# Mutations in a nanobody designed against ribosomal protein bS16

The target is small ribosomal subunit protein bS16 from Gammaproteobacteria: MLKIRLSRLGRKKRPFYRVIVTNNLNSRDGKFIEKIGFFDPLKSKKSGIQLNIKRLNHWINFGAKVSKRVSYIIKRNISKDINEK

The starting binder is a 116-residue nanobody (VHH): QVQLVESGGGLVQPRGSLRLSCAASGFIEDIIFESWYRQAPGKEREMVSTIFVKSRSTNYSDSVKGRFTISRDNAKNTVYLHMNSLKPEDTAVYYCNAFYDGRVPWGQGTQVTVSS

Co-folded model of the target and the binder:
């Protein structure tokens, strides 16, 4: 089963998260299919998150399950698509 | 839960216009964004357009940019797809879905046919 979840990136005391698409059978530290965005919890609301909406919708169309943490981040009104043309 | 009902499909001539509606009911207060997809015979379903409920930000596939407009009437909890300059290639079943607290309910679809 496909999942969309956060994957921790960055150093101790300065965490960043990737928003990744992964197979449900893989561990959290396993391989992922695609990075579709990122989340910086130390920045303010709009500048701390970016998400590629076209890729998000692509994977949702293919049945990916979106984690509660990612759902919460999306709810905060993503201000910019990182792959927007 | 959230339920979605599409309407407004039909037969239209090339270069014509059509407006699709997607009415939402149930626990609609937590809907974050809604999208239109379409599936032509023998093809994979593809994204058409997305609208965020609060920011009103929109996104369009390249194939429909400049011809289609998504909008939302928040008082009626209804999303519209205004389709202009229709082409035979736009013939498909059009579906709406909503992103709601990690869930993705889908409507049943409405047929749009653009004759030649």

The site centres on two helical stretches of the target, Ile53 to Phe62 and Lys68 to Arg76, which mix aliphatic side chains with asparagines and lysines. The nanobody meets it with all three CDRs and part of its framework. Numbering is sequential along each chain rather than by an antibody scheme.

All structures and effects on binding are computed, not measured. Each variant is compared with the parent, the best design up to that point. Mutations are always in the binder, and target residues are identified as such.

## 1. Position 33

Valine in place of Phe33, in CDR1, ranks worse. The parent's ring packs against target Leu56, whereas the variant has no reliable binding pose. Valine is probably too short to cover that hydrophobic surface.

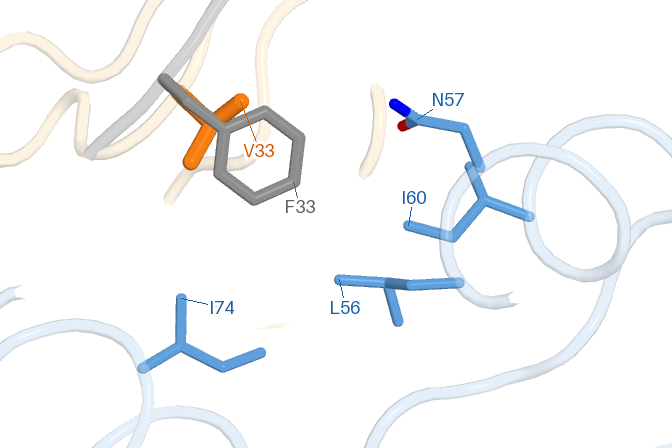
Valine in place of Phe33, laid onto the parent's pose near target Leu56, Asn57, Ile60 and Ile74, with the old side chain gray, the new orange and target residues blue. These views use one predicted model apiece and draw its polar contacts as dashes; the description keeps to bonds found in a majority of the models.

## 2. Positions 50 and 59

Leucine in place of Thr50 with aspartate in place of Asn59, both in CDR2, is predicted to impair binding. Thr50 hydrogen-bonds to target Asn57, and Asn59 lies against target Lys54. Leucine cannot form that bond, but the variant's placement is uncertain and either mutation could be responsible.

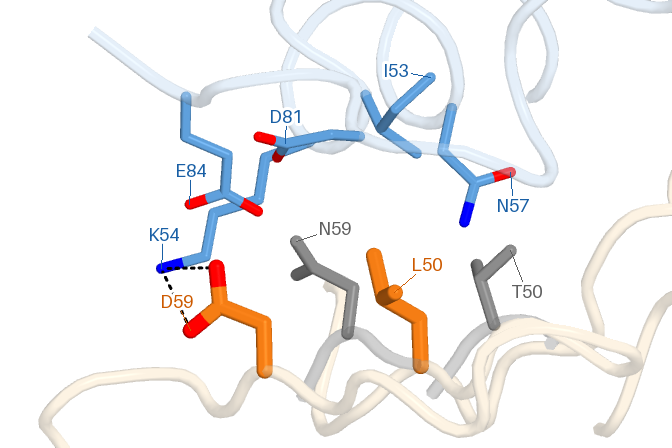
Leu50 and Asp59 with target Ile53, Lys54, Asn57, Asp81 and Glu84.

## 3. Position 104

Glycine in place of Val104, in CDR3, ranks lower. Valine rests on target Ile60, and without it no dependable complex emerges. Removing the side chain likely costs a hydrophobic contact and may loosen the loop.

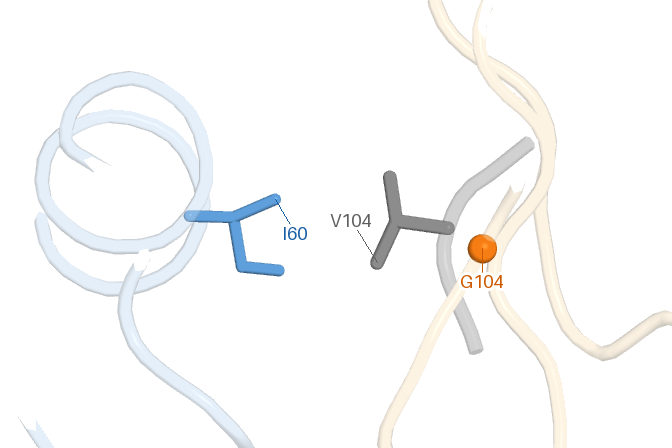
Glycine in place of Val104, with target Ile60.

## 4. Position 54

Asparagine in place of the binder's Lys54, in CDR2, is predicted to be neutral. Neither side chain touches the target consistently, which may explain the tolerance. Framework Tyr37 and Met47 gain packing on target Asn57 without changing the ranking, and the mutation is not kept.

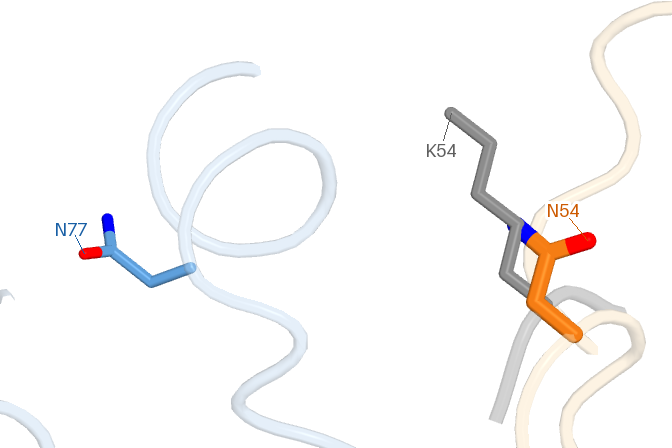
Asparagine in place of binder Lys54, with target Asn77.

## 5. Positions 35 and 59

With alanine in place of Ser35 (CDR1) and glycine in place of Asn59, the design ranks far worse. In the parent, Ser35 grazes target Asn57 and Asn59 packs against target Lys54. The variant cannot be placed with confidence. Both mutations strip polar groups from the interface, and their effects cannot be separated.

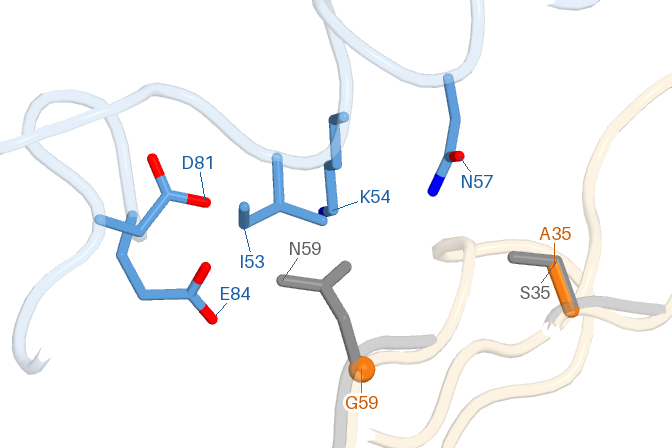
Ala35 and Gly59 laid onto the parent's pose, with target Ile53, Lys54, Asn57, Asp81 and Glu84.

## 6. Position 99

Tryptophan in place of Phe99, in CDR3, is predicted to be deleterious. Phenylalanine sits among target Ile60, Val66, Ser71 and Ile74, while the variant finds no convincing pose. The larger indole ring may overfill this mostly hydrophobic space.

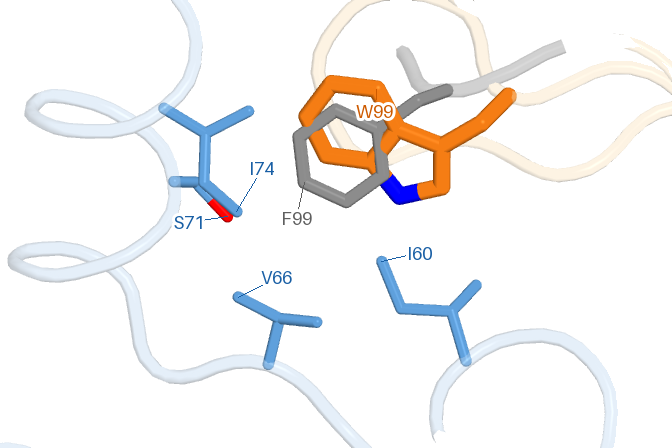
Tryptophan in place of Phe99, with target Ile60, Val66, Ser71 and Ile74.

## 7. Positions 35 and 102

Histidine in place of Ser35, together with aspartate in place of Gly102 (CDR3), ranks worse. The parent has a light contact from Ser35 to target Asn57 and a backbone hydrogen bond from Gly102 to target Ser71. Both positions gain bulk, but the variant's pose is too uncertain to show whether either is crowded.

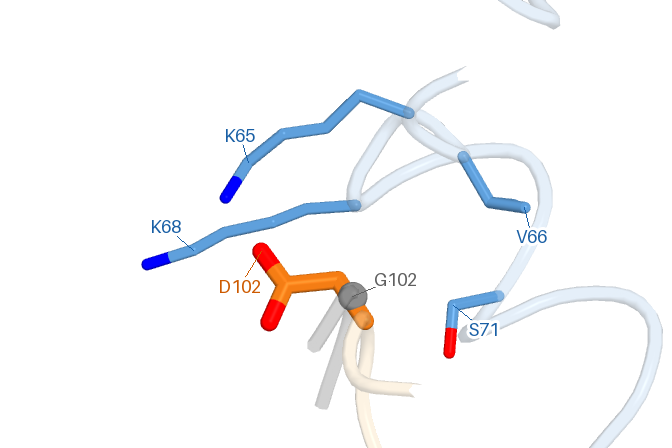
Aspartate in place of Gly102, with target Lys65, Val66, Lys68 and Ser71.

## 8. Position 99

Serine in place of Phe99 is predicted to impair binding severely. No reliable pose remains once the ring against target Ile60, Val66, Ser71 and Ile74 is gone. A small polar side chain probably leaves this greasy patch unfilled.

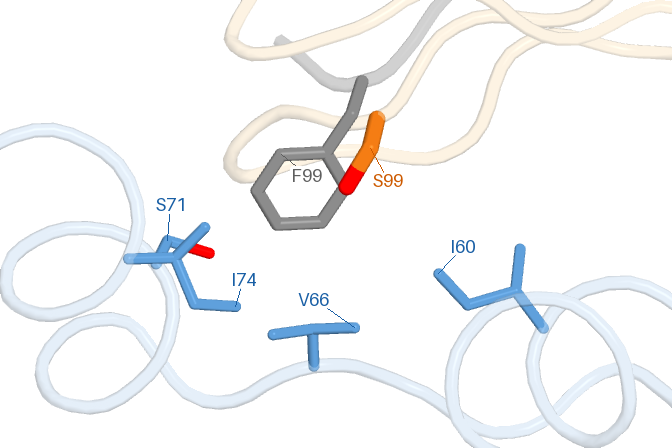
Serine in place of Phe99, with target Ile60, Val66, Ser71 and Ile74.

## 9. Positions 32 and 99

Valine in place of Ile32 (CDR1) with leucine in place of Phe99 ranks far better, and this variant becomes the parent. Val32 preserves the packing on target Ile74 and Lys75. Leu99 keeps target Val66 and Ser71 but gives up Ile60 and Ile74. Meanwhile Phe33 reaches target Ile60, Ser35 hydrogen-bonds to target Asn57, and Tyr37 packs on that same asparagine.

Slightly smaller hydrophobic side chains may let the surrounding surfaces settle together, although neither mutation can be credited alone.

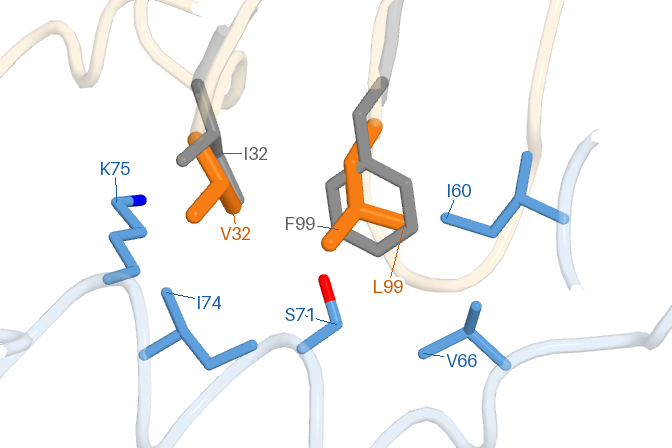
Val32 and Leu99 with target Ile60, Val66, Ser71, Ile74 and Lys75.

## 10. Positions 50 and 52

Valine in place of Thr50 with asparagine in place of Phe52, both in CDR2, ranks much lower. Val50 packs on target Ile53 and Asn57 but lacks threonine's hydrogen bond to the latter. Asn52 trades packing on target Ile53, Ile74 and Ser79 for a hydrogen bond to Ser79. Phe33 shifts from target Ile60 to Ile74, and Asn59 leaves target Ile53. The new bond seems poor compensation for these combined losses.

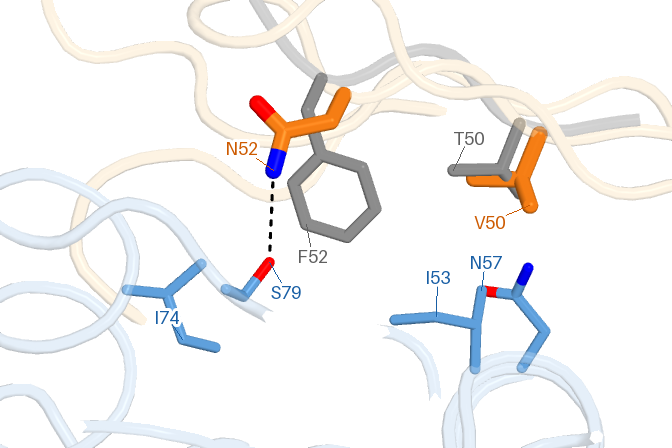
Val50 and Asn52 with target Ile53, Asn57, Ile74 and Ser79.

## 11. Positions 100 and 103

Aspartate in place of Tyr100 and histidine in place of Arg103, both in CDR3, leave the ranking about the same. Position 100 only brushes target Ser71 before and after, and position 103 has no lasting contact, so both appear peripheral. Glu29 gains a backbone hydrogen bond to target Lys75, but the parent is retained.

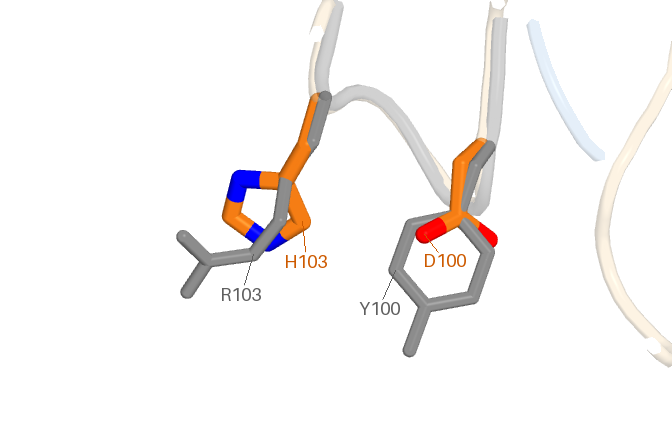
Asp100 and His103, with no target residue close enough to be drawn.

## 12. Positions 100 and 104

Leucine in place of Tyr100 with arginine in place of Val104 is predicted to be strongly deleterious. The parent's faint contact with target Ser71 and its packing on target Ile60 give way to an unresolved pose. Since position 100 tolerated aspartate, the long, charged arginine beside Ile60 is the likelier cause, though it is not tested alone.

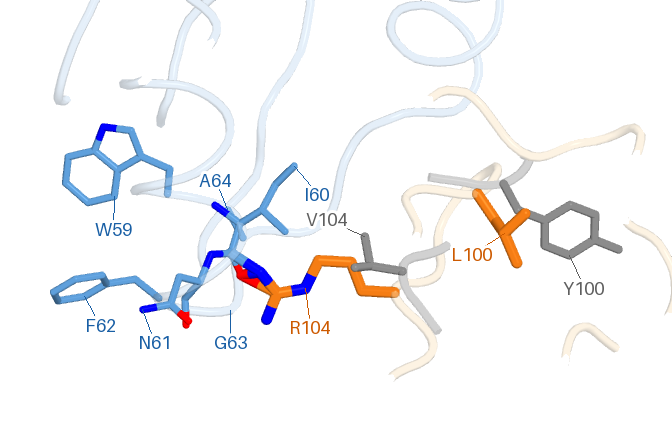
Leu100 and Arg104 with target Trp59, Ile60, Asn61, Phe62, Gly63 and Ala64.

## 13. Position 57

Arginine in place of Ser57, in CDR2, ranks level with the parent and is not kept. Serine scarcely meets target Ser79, whereas arginine hydrogen-bonds to its backbone. The cost of immobilising a long, flexible side chain may cancel the gain.

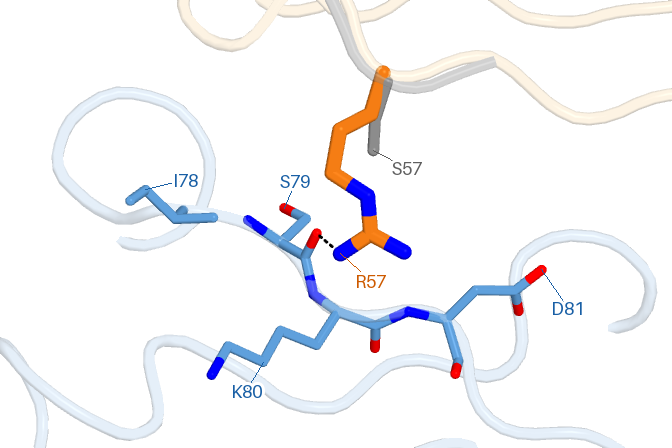
Arginine in place of Ser57, with target Ile78, Ser79, Lys80 and Asp81.

## 14. Position 101

For leucine in place of Asp101, in CDR3, the prediction is neutral, and the parent stands. A backbone hydrogen bond to target Ser71 gives way to glancing contacts with target Lys68 and Ser71. Target Lys54 also loses its packing with Asn59 and its salt bridge with binder Asp62. These interactions seem dispensable here.

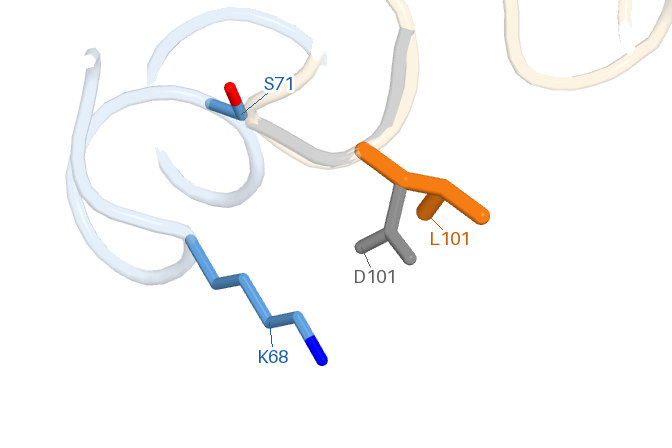
Leucine in place of Asp101, with target Lys68 and Ser71.

## 15. Position 52

Glycine in place of Phe52 ranks far lower. The ring's packing on target Ile53, Ile74 and Ser79 disappears with nothing to replace it. Asn59 also loses target Ile53, and Leu99 loses target Ser71. This single mutation suggests that Phe52 anchors the interface by bridging the two helical stretches.

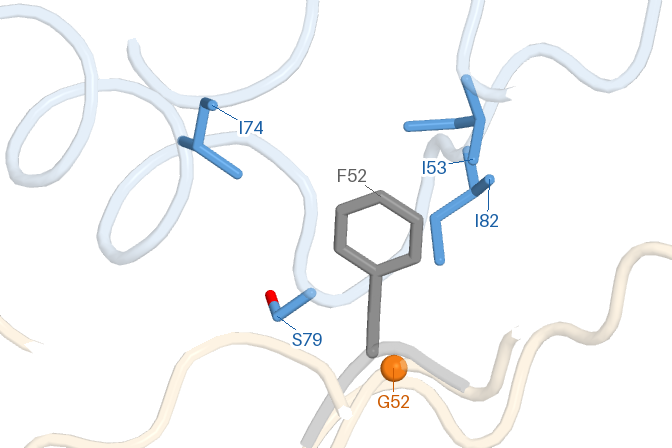
Glycine in place of Phe52, with target Ile53, Ile74, Ser79 and Ile82.

## 16. Position 104

Phenylalanine in place of Val104 is predicted to impair binding greatly. Valine fits against target Ile60, but the aromatic variant yields no trustworthy pose. Together with the glycine and arginine variants, this points to a need for a compact hydrophobic side chain.

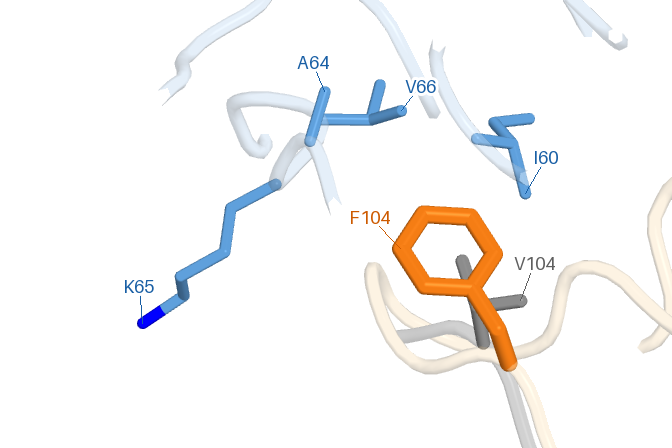
Phenylalanine in place of Val104, with target Ile60, Ala64, Lys65 and Val66.

## 17. Position 102

Aspartate in place of Gly102 ranks better and is carried forward. Glycine's backbone hydrogen bond to target Ser71 is replaced by packing on target Lys68, whose positive charge may suit the carboxylate, although no salt bridge is seen. Phe33 gains target Ile74, Phe52 gains target Leu51, and binder Lys54 gains target Arg76. Target Lys54 loses its packing with Asn59 and its salt bridge with Asp62.

The same mutation ranked worse in variant 7, so that result may reflect His35 or the earlier parent.

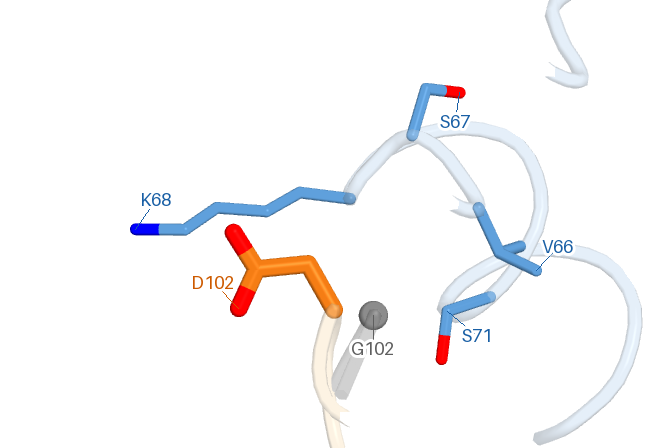
Aspartate in place of Gly102, with target Val66, Ser67, Lys68 and Ser71.

## The resulting design

The best design overall carries Val32, Leu99 and Asp102, ranks far better than the start and has a confidently predicted interface.

Its sequence is: QVQLVESGGGLVQPRGSLRLSCAASGFIEDIVFESWYRQAPGKEREMVSTIFVKSRSTNYSDSVKGRFTISRDNAKNTVYLHMNSLKPEDTAVYYCNALYDDRVPWGQGTQVTVSS

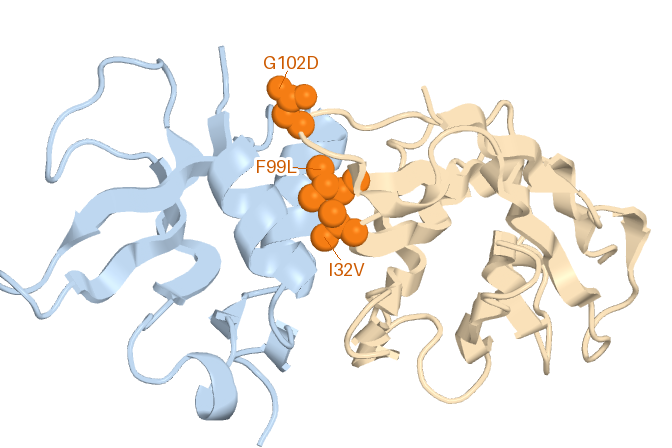
The whole final complex, with the target pale blue, the binder pale orange and the side chains that differ from the start as orange spheres.

## What the predictions favor

The target's hydrophobic surface appears to want side chains of closely matched size. The predictions favor large aromatics at binder position 33, against target Leu56, Ile60 and Ile74, and at 52, against target Leu51, Ile53 and Ile74. Aliphatic residues suit the other hydrophobic contacts: Val104 on target Ile60, and the jointly introduced Val32 and Leu99 on target Ile74 and Val66, respectively.

Polar groups surround this core. Ser35, Tyr37 and Thr50 hydrogen-bond to target Asn57, and Arg45 to target Asn61. Acidic residues meet target lysines, with Asp30 forming a salt bridge to Lys75 and Asp102 lying against Lys68. Binder positions 54, 57, 100, 101 and 103 tolerate at least one substitution each.

The predictions argue against shrinking Phe33 or Phe52, placing tryptophan or serine at 99, and either removing or greatly enlarging the side chain at 104. Replacing Ser35, Thr50 or Asn59 also calls for caution, although those mutations appear only in pairs.